Target, a DUF924 domain-containing protein from Enterobacterales (the sequence may be one domain of it): MEYMPLLEFWFHDQHRPLWFSRNDDFDAQCKHRFYPLWQAACRGELFHWRDRPQGRLAEIVLLDQLSRNLNRNDARAWQQDGMALILSQELVYQPMWNDLNSNEQGVSLLPMMHAESRVIHQEAERLFTALNEPGFLNAEIKHRAIIERFGRYPHRNSLLGRNSTPDEVEWLKHNKGF

Starting binder, a minibinder of 73 residues: SPTEELIDIAENSKSPKEVEDRADDYLENSGLDGEEVYYAFKEAEKRLKAAGLDEELLKALKKIAYSFGYMQL

Backbone model:
């Protein structure tokens, strides 16, 4: 299986705005074109992609981003976040990460932004601060504030079968998807 | 329109920090999704560049608008 078609699709200028909202047609395209590839990524079968920075990025995009596009209103959207986080860590401290452009670098860091960990967000803020790409740092600051307050993302609680605290219930009244 | 609001904020603010604060407040309360924010910003950017807006103010607006786009929590 080849990773370049996925990268061309995901980073296409016409598709970048669709990273930011729910779009049924875009999600259908993701499923039509990349569902078997996503399944292979979830099983760890794409390990040969890790010889190249673009292949590592593509594996991260499958596990962190496409998991969400393919699993709306489903806890499976987050089931691969642990693997995506480790792959991000194994990429971003290596010299090969510098072969990616700044937008690709930002996307490779998103598993850290999605982590329910104060420790990871401390490092994420440092890395996004160094990144010269608009918006990533401000998004990380907003995400980290949630983790610093609650230790987790409360909007995930219902689908994960986690009981919300009274503070989280009150917060959720005004903070539904960000 | 969201484009007109972003233009107003950028043109009538005195510093990058003021742009950031006003844009963030507007967008947080707008009900717009990230795609709507992105397209409103791209049109505002086109018009603000044509009008010769200070690059530091435009950079501040872009920073805020793009931060609404990294939200696949």
């Amino acid at each position: 299986m080849e990773y370049m078609p996925l990268l061309e699709f995901w980073f296409h200028d016409q598709h970048r705005p669709l990273w930011f909202s729910r779009n049924d047609d875009f999600d259908a395209q993701c499923k039509h074109r990349f569902y078997p590839l996503w399944q292979a990524a979830c099983r760890g079968e794409l390990f040969h992609w890790r010889d190249r920075p673009q292949g590592r990025l593509a594996e991260i995009v499958l596990l962190d981003q496409l998991s969400r596009n393919l699993n709306r209103n489903d806890a499976r959207a987050w089931q691969q976040d642990g693997m995506a986080l480790i792959l991000s860590q194994e990429l971003v401290y290596q010299p090969m990460w510098n072969d990616l452009n700044s937008n690709e670098q930002g996307v490779s860091l998103l598993p850290m932004m999605h982590a329910e960990s104060r420790v990871i967000h401390q490092e994420a803020e440092r890395l996004f601060t160094a990144l010269n790409e608009p918006g990533f740092l401000n998004a990380e600051i907003k995400h980290r504030a949630i983790i610093e307050r609650f230790g987790r993302y409360p909007h995930r609680n219902s689908l994960l079968g986690r009981n919300s605290t009274p503070d989280e219930v009150e917060w959720l009244k005004h903070n539904k998807g960000f | 329109s969201p484009t007109e609001e972003l233009i107003d904020i950028a043109e009538n603010s005195k510093s990058p920090k003021e742009v950031e604060d006003r844009a963030d407040d507007y967008l947080e309360n707008s009900g717009l999704d990230g795609e709507e924010v992105y397209y409103a910003f791209k049109e505002a950017e086109k018009r603000l560049k044509a009008a010769g807006l200070d690059e530091e103010l435009l950079k501040a607006l872009k920073k805020i608008a793009y931060s609404f786009g990294y939200m696949q929590l």

The binder sits on a patch built mostly from target helices. One part runs from Arg16 to Phe20 and turns into a loop at Ser21; another runs from Pro134 to His143. The surface mixes exposed aromatic and nonpolar groups (Pro17, Phe20, Phe136) with polar and charged ones (Arg16, Asn138, Lys142).

In the starting model, three parts of the binder meet this patch. On helix 2, Asp24 and Glu28 form salt bridges with the target's Lys142. At the start of helix 3, Gly34 makes a backbone-to-backbone hydrogen bond with the target's Phe20, Glu35 hydrogen-bonds to Ser21, and Tyr38 and Tyr39 rest on Pro17. Helix 4 and the chain end supply the rest: Ser67 at Asn138, Tyr70 at Arg16, Phe20 and Phe136, and Leu73 at the far edge.

Every structure here is a model, and every stated effect on binding comes from a computed interface score, not from an experiment. Each design changes the baseline, meaning the best binder so far, and replaces it only if it is predicted to do better.

### Design 1: Gly34 to Glu with Glu35 to Ser

When Gly34 to Glu and Glu35 to Ser are introduced together into the baseline, predicted binding to the target is left essentially unchanged, so the baseline stays. Both positions open helix 3, beside the target's Phe20 and Ser21. Glu34 gives up the backbone hydrogen bond with Phe20 but lays its side chain against that ring. Ser35 loses the hydrogen bond to Ser21 and makes only light contact there. Elsewhere, the binder's Gln72 and Leu73 pick up contacts with Phe20 and Gln65, while Tyr66 and Ser67 lose some. These gains may offset the losses, but the pair does not show what either replacement does alone.

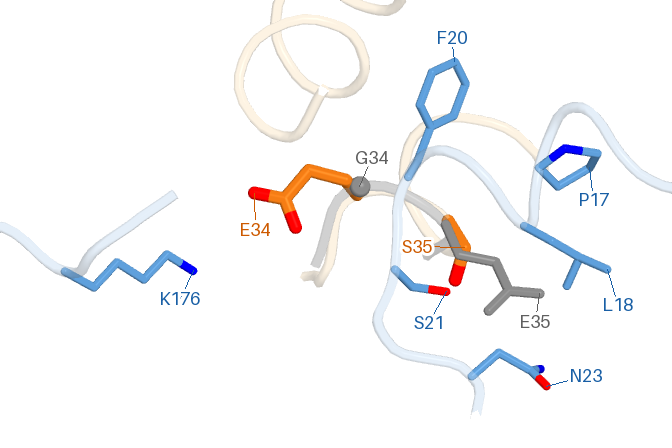
Gly34 to Glu and Glu35 to Ser, with old side chains in gray, new ones in orange and target residues, including Phe20 and Ser21, in blue. The close-ups each come from a single predicted structure, whose polar contacts are dashed; a bond that most other predictions lack is treated as absent in the text.

### Design 2: Leu53 to Val

The Leu53 to Val form of the binder is predicted to grip the target just as tightly, and the baseline is kept. Leu53 sits in the loop before helix 4 and has no steady contact with the target; neither does Val53. The replacement trims a nonpolar side chain slightly without changing its character, which fits a neutral result. A few contacts shift elsewhere: Tyr66 moves from the target's Pro134 to Arg16, and Tyr70 trades Phe20 for His143.

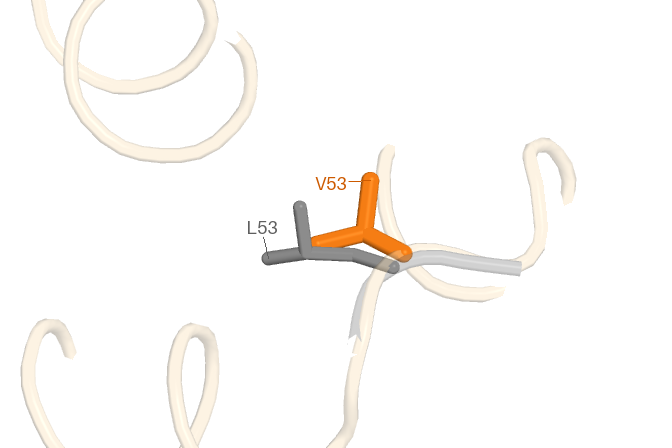
Leu53 to Val, at a position with no target residue close enough to be drawn.

### Design 3: Tyr39 to Phe with Ser67 to Asn

The predicted outcome of Tyr39 to Phe combined with Ser67 to Asn is a loss of binding to the target, and the baseline does not change. Tyr39, on helix 3, rests on the target's Pro17. Ser67, on helix 4, hydrogen-bonds to Asn138 and fits against Gly135 and Ala139. With both replaced, the model no longer settles on a trustworthy placement of the binder, so there are no new contacts worth reading. Asn is bulkier than Ser, which may crowd a spot lined by small residues, but the two replacements were not separated.

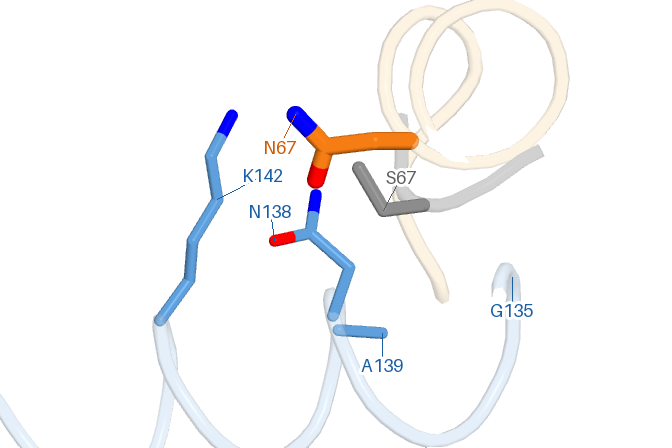
Ser67 to Asn, beside the target's Gly135, Asn138, Ala139 and Lys142.

### Design 4: Tyr70 to Met

Note: Tyr70 to Met is expected to strengthen the complex with the target, and by a large margin, so this design becomes the baseline. Tyr70 lies near the end of helix 4, where it hydrogen-bonds to the target's Arg16 and packs against Phe20, Gly135 and Phe136. Met70 gives up the hydrogen bond but keeps all three packing contacts, as a long nonpolar side chain can. Nearby, Glu35 now touches Pro17, Gln72 touches Phe20 and Leu73 touches Leu110. These additions are modest, and the contacts do not fully explain so large a gain.

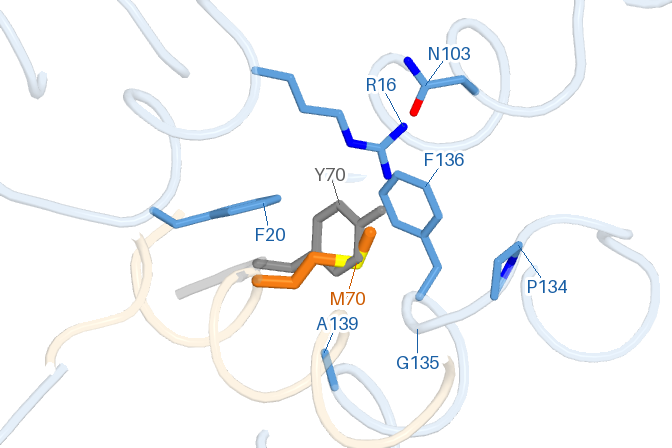
Tyr70 to Met, among target residues including Arg16, Phe20, Gly135 and Phe136.

### Design 5: Lys63 to Ile

The verdict on Lys63 to Ile is much reduced predicted binding, and the Met70 baseline stands. Lys63 is on helix 4, with its side chain against the target's Asn138. Ile63 rests on the same residue, and Tyr38 even adds a contact with Arg16. The replacement removes a positive charge and puts a nonpolar side chain beside a polar one, a poorer match in principle. Still, the listed contacts barely change, and they do not account for the size of the loss.

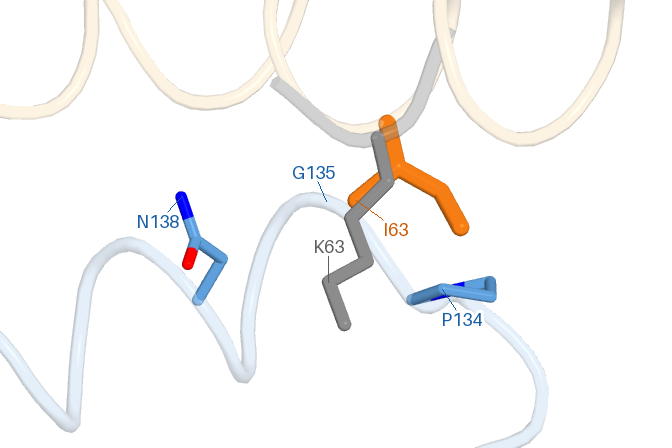
Lys63 to Ile, facing the target's Pro134, Gly135 and Asn138.

### Design 6: Ile64 to Gln

When Ile64 to Gln is introduced into the baseline, binding to the target is predicted to weaken, so nothing is carried forward. Ile64, the next residue along helix 4, only grazes the target's Asn138. Gln64 reaches the same residue and forms a hydrogen bond with it, and Leu73 gains a contact with Phe20. On contacts alone, this should look like progress. One possible reason it does not is that swapping a nonpolar side chain for a polar one costs more here than a single hydrogen bond returns.

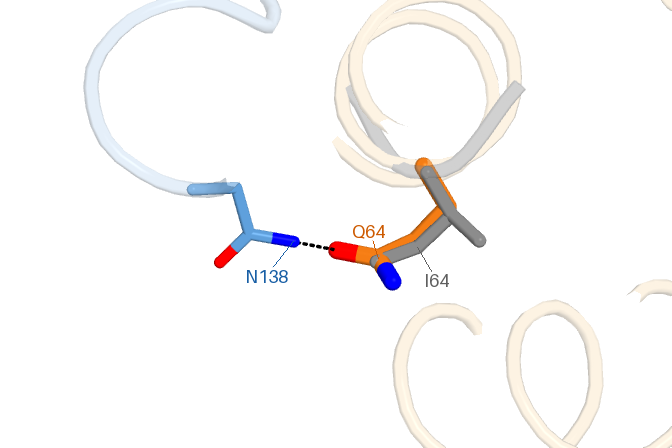
Ile64 to Gln, next to the target's Asn138.

### Design 7: Gly69 to Met

The Gly69 to Met form of the binder is predicted to grip the target more tightly, and it becomes the baseline. Gly69 is on helix 4, close to the target's Phe20 but with no side chain to offer it. Met69 packs against that ring. Leu73 also comes to rest on Phe20, and the backbone of Glu35 forms a hydrogen bond with the backbone of the same residue. Some contact is given up at Gly135 and Ala139. The likely benefit is a new nonpolar side chain covering an exposed aromatic one.

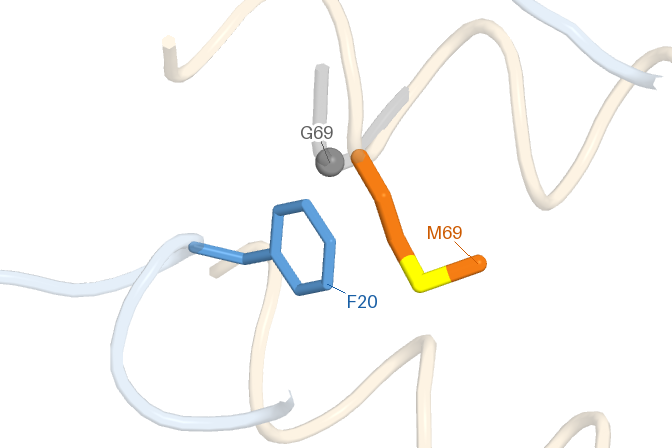
Gly69 to Met, against the target's Phe20.

### Design 8: Tyr38 to Phe with Leu73 to Ala

The predicted outcome of Tyr38 to Phe together with Leu73 to Ala is a large loss of binding to the target, and the baseline remains the Met69, Met70 binder. On helix 3, Phe38 keeps Tyr38's packing on the target's Pro17 and Phe20. At the chain's last residue, Leu73 lies against Trp19, Phe20, Gln65 and Leu110, and its backbone hydrogen-bonds to Gln65 and His114. Ala73 retains only faint contact with Trp19 and His114. Its side chain is probably too small to fill the space, though the pair cannot prove that position 73 is to blame.

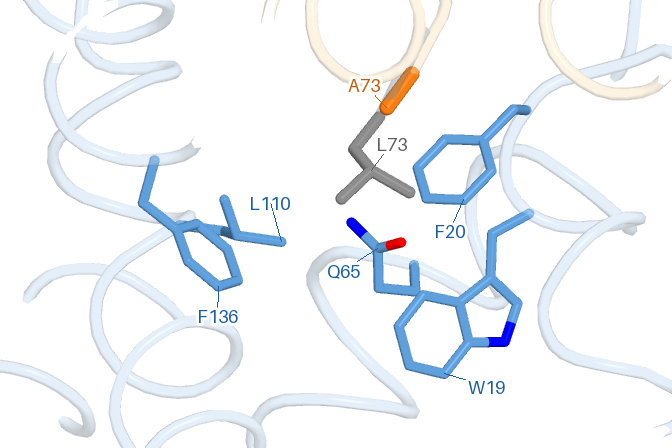
Leu73 to Ala, near the target's Trp19, Phe20, Gln65, Leu110 and Phe136.

### Design 9: Gln72 to Trp

Note: Gln72 to Trp is expected to leave the complex with the target unchanged, and the baseline stays. Gln72, near the end of helix 4, packs against the target's Phe20. Trp72 does the same and extends to Ser21, while Ser67 gains a contact with Gly135 and a hydrogen bond to the backbone of Ala139. The larger aromatic side chain touches more of the target, yet no predicted benefit follows, and the contacts do not say why.

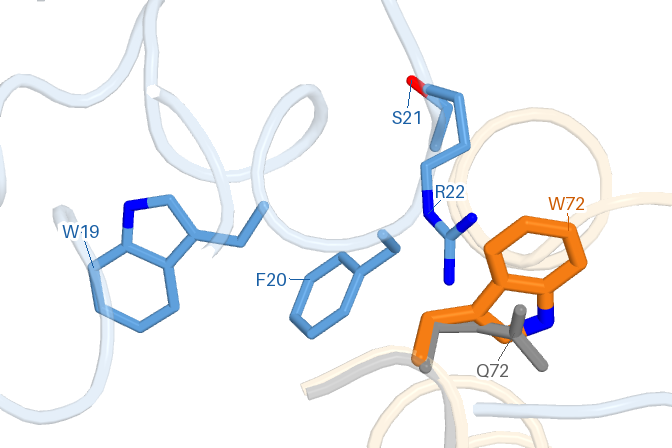
Gln72 to Trp, near the target's Trp19, Phe20, Ser21 and Arg22.

### Design 10: Glu56 to Lys

The verdict on Glu56 to Lys is unchanged predicted binding, so the baseline is kept. Glu56 lies early in helix 4, away from the target. The replacement reverses its charge, but neither Glu56 nor Lys56 has a steady contact with the target, and no other contact shifts. With no partner across the interface, the charge probably matters little to binding.

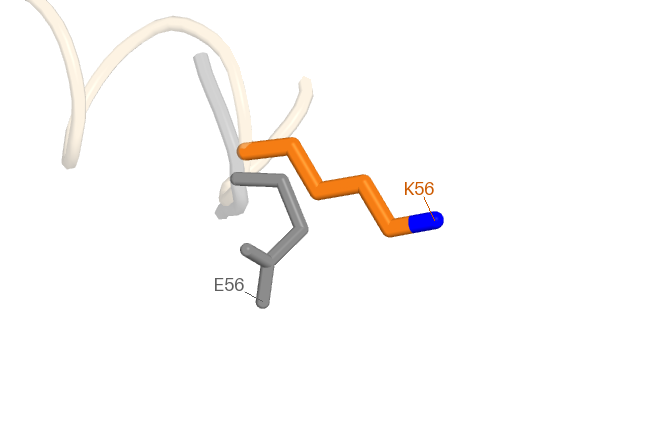
Glu56 to Lys, at a position with no target residue close enough to be drawn.

### Design 11: Met71 to Glu

When Met71 to Glu is introduced into the baseline, predicted binding to the target is left essentially unchanged, and the baseline stays. Met71, on helix 4, packs on the target's Ala139, Lys142, His143 and Phe178. Glu71 keeps the first three and adds a salt bridge with Lys142, but loses Phe178. A negative charge suits Lys142, whereas a nonpolar side chain suits Phe178, so the two effects may roughly cancel.

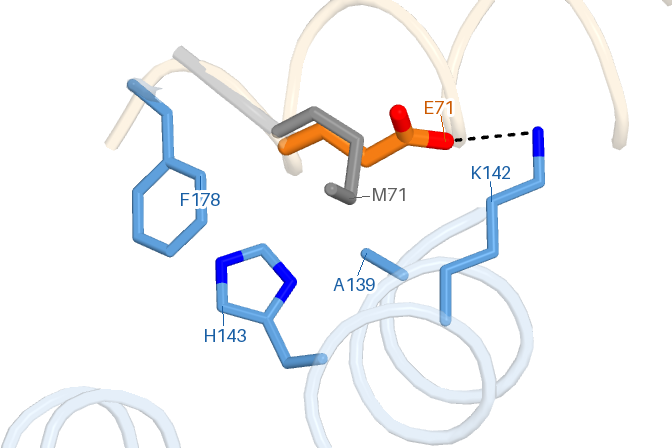
Met71 to Glu, among the target's Ala139, Lys142, His143 and Phe178.

### Design 12: Asp24 to Ser with Tyr39 to Trp

The form of the binder carrying both Asp24 to Ser and Tyr39 to Trp is predicted to grip the target less tightly, leaving the baseline in place. Asp24, on helix 2, forms a salt bridge with the target's Lys142; Ser24 has no charge and no steady contact. The neighboring salt bridge from Glu28 disappears too. On helix 3, Trp39 still packs on Pro17, as Tyr39 does. Losing the charge pairing at Lys142 is a plausible cause, but Trp39 may also contribute.

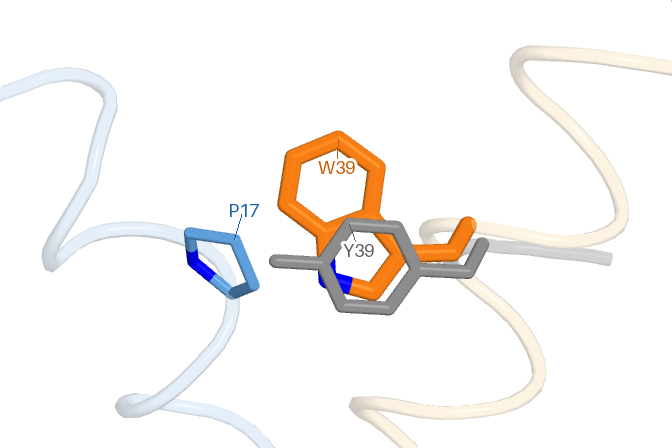
Tyr39 to Trp, against the target's Pro17.

### Design 13: Leu73 to Pro

The predicted outcome of Leu73 to Pro is a large loss of binding to the target, and the baseline is unchanged. Leu73 has the broad contacts described in design 8. Pro73 loses all of that packing, along with the backbone hydrogen bonds to Gln65 and His114, and keeps only a backbone hydrogen bond to the target's Arg68. The damage spreads to helix 3, where Glu35 loses its hydrogen bonds to Phe20 and Ser21. Pro is nonpolar like Leu, so polarity is not the issue; its compact ring probably cannot cover the same surface.

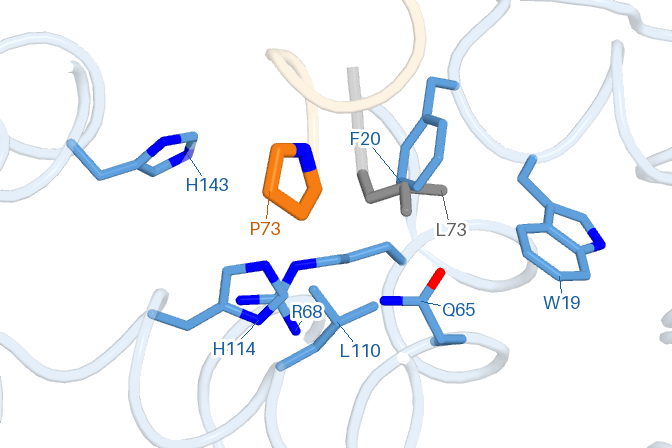
Leu73 to Pro, near target residues including Trp19, Phe20, Gln65, Arg68 and Leu110.

### Design 14: Glu56 to Lys with Met70 to Tyr

Note: Glu56 to Lys plus Met70 to Tyr is expected to strengthen the complex with the target, so this design becomes the baseline. Lys56 again has no steady contact. Tyr70 restores the starting residue, and with it the hydrogen bond to the target's Arg16 and the contact with Gly135, while still packing on Phe20 and Phe136. Since Glu56 to Lys alone changes nothing in this same background, the gain probably depends on Tyr70. This reverses the preference seen in design 4, when residue 69 was still Gly, so the best choice at 70 seems to depend on its surroundings.

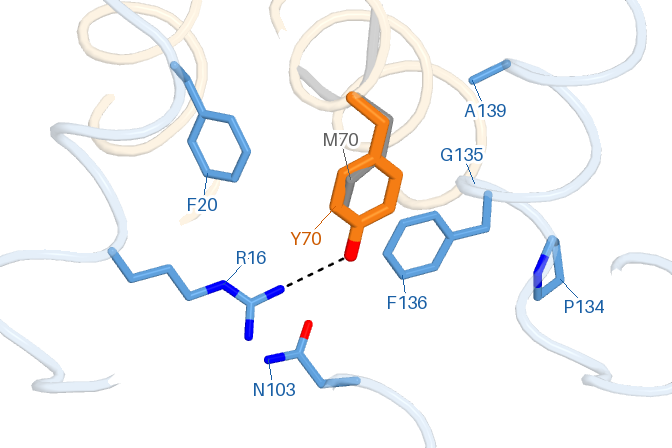
Met70 to Tyr, among target residues including Arg16, Phe20, Gly135 and Phe136.

### Design 15: Tyr70 to Thr

The verdict on Tyr70 to Thr is reduced predicted binding, and the Lys56, Met69, Tyr70 baseline stays. Thr70 loses the hydrogen bond to the target's Arg16 and the packing on Phe20 and Gly135. It keeps Phe136 and finds Met113 and Ala139 instead. Thr is small and has no aromatic ring, so it probably covers too little of this largely nonpolar pocket.

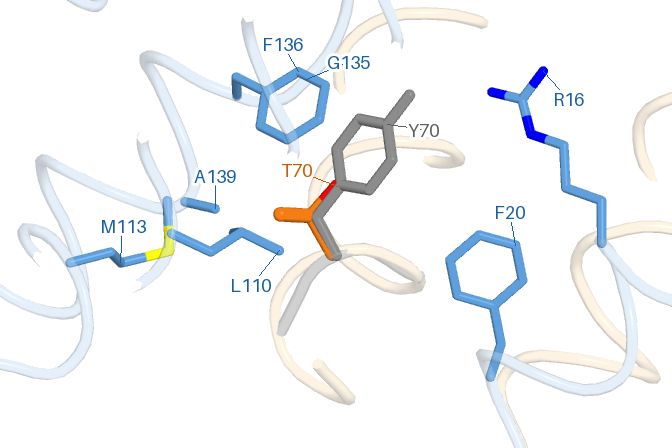
Tyr70 to Thr, near target residues including Arg16, Phe20, Met113 and Phe136.

### Design 16: Gly34 to Ala

When Gly34 to Ala is introduced into the baseline, binding to the target is predicted to weaken greatly, so the baseline stays. Gly34 brings its backbone close enough to hydrogen-bond with the backbone of the target's Phe20. Ala34 touches Phe20 with its side chain, but that bond is gone, as is the matching one from Glu35. Even a small added side chain may disturb this close approach. The inference is tentative, because Glu34 in design 1 costs nothing overall, although it loses one such bond rather than two and comes with Ser35.

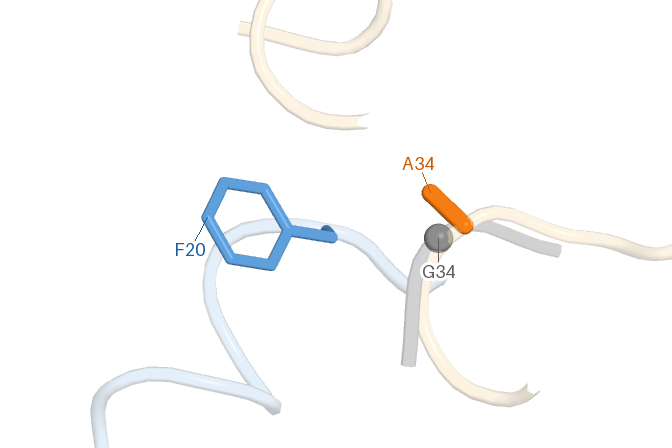
Gly34 to Ala, beside the target's Phe20.

### Design 17: Gly34 to Ala with Leu73 to His

The form of the binder with Gly34 to Ala and Leu73 to His is predicted to grip the target far less tightly, and the baseline is kept. The whole binder shifts on the target in this model. Ala34 again loses the backbone hydrogen bond with Phe20. His73 packs on Phe20, Arg68 and His114, but gives up Trp19, Gln65 and Leu110 and both backbone hydrogen bonds. Glu35 swaps its hydrogen bond to Ser21 for one to Asn23. Gly34 to Ala is costly by itself, so the share due to the more polar His73 remains unknown.

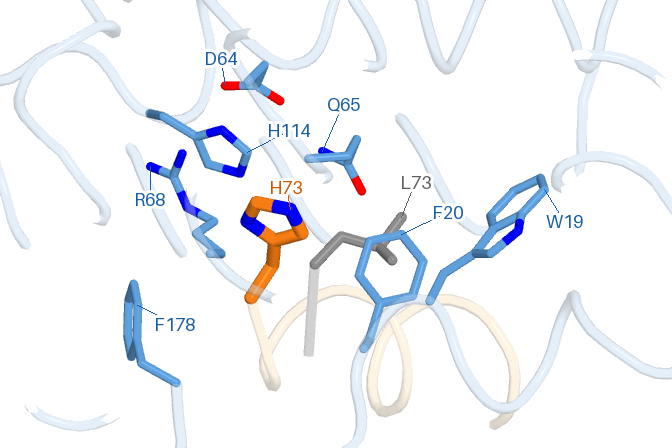
Leu73 to His, near target residues including Trp19, Phe20, Gln65, Arg68 and His114.

### Design 18: Tyr70 to Trp

The predicted outcome of Tyr70 to Trp is a loss of binding to the target, and the baseline holds. Trp70 keeps the packing on Phe20, Gly135 and Phe136, adds Trp19, and hydrogen-bonds to the backbone of the target's Pro134. It loses the hydrogen bond to Arg16. That loss, or the bulk of the larger ring, may be the reason, but the contact list alone does not settle it.

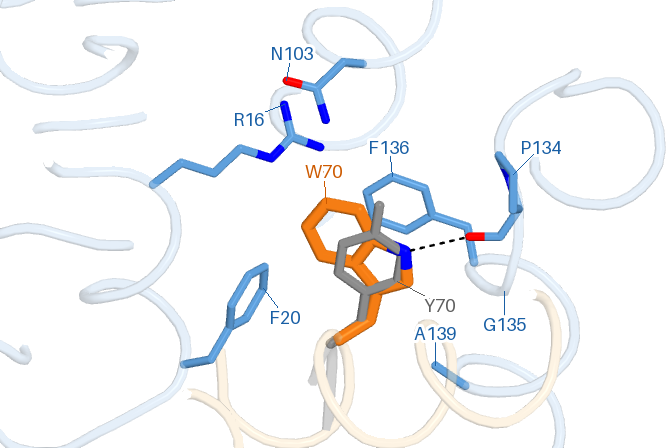
Tyr70 to Trp, among target residues including Arg16, Phe20, Pro134 and Phe136.

### The final binder

The best binder is design 14, predicted to bind far better than the starting one, with a confidently modelled interface. It differs from the start at two positions, Lys56 and Met69; residue 70 is Tyr again. Final sequence: SPTEELIDIAENSKSPKEVEDRADDYLENSGLDGEEVYYAFKEAEKRLKAAGLDEKLLKALKKIAYSFMYMQL

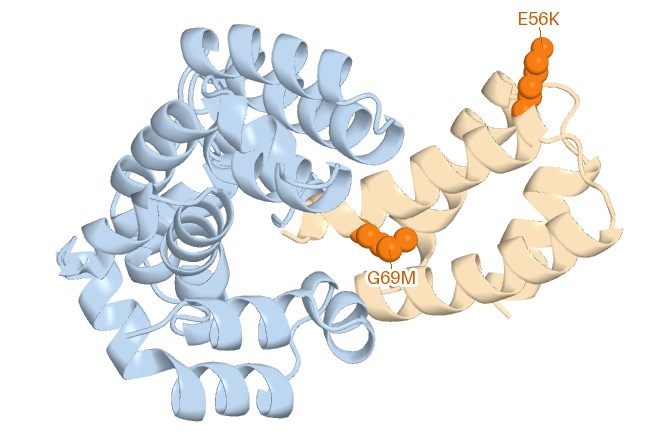
The whole final complex, with the target in pale blue, the binder in pale orange and the side chains that differ from the start as orange spheres.

### What this target wants from a binder

The predictions favor a binder that closes around the target's Phe20. Met69 supplies a nonpolar side chain where Gly had none. Leu73 covers Phe20 and its neighbors Trp19, Gln65 and Leu110. Pro there is costly by itself, and Ala and His appear only in costly pairs, so a mid-sized nonpolar residue looks safest.

At position 34, the predictions favor Gly, whose backbone meets that of Phe20. Ala is costly, although Glu is tolerated alongside Ser35 in the starting background.

At position 70, they favor Tyr once Met69 is present, since it combines a ring for Phe20 and Phe136 with a hydrogen bond to Arg16. Thr and Trp both do worse there. Met does better than Tyr only while 69 is Gly, so neighboring positions are best tested together.

Around Asn138, the predictions favor keeping Lys63 and Ile64; a nonpolar side chain at 63 or a polar one at 64 is best avoided. Ser67 also fits here, but its replacement was tested only alongside Tyr39 to Phe.

Lys142 calls for acidic partners. Asp24 and Glu28 provide them, though the evidence for Asp24 comes from a pair. Position 71 accepts either Met or Glu. Tyr38 and Tyr39 offer aromatic cover for Pro17, but neither was tested alone.

Finally, positions 53 and 56 lie away from the target and tolerate the replacements tried, as does 72 at the interface. Added contact is not enough by itself: Gln64 and Trp70 both gain hydrogen bonds and are still predicted to bind less well.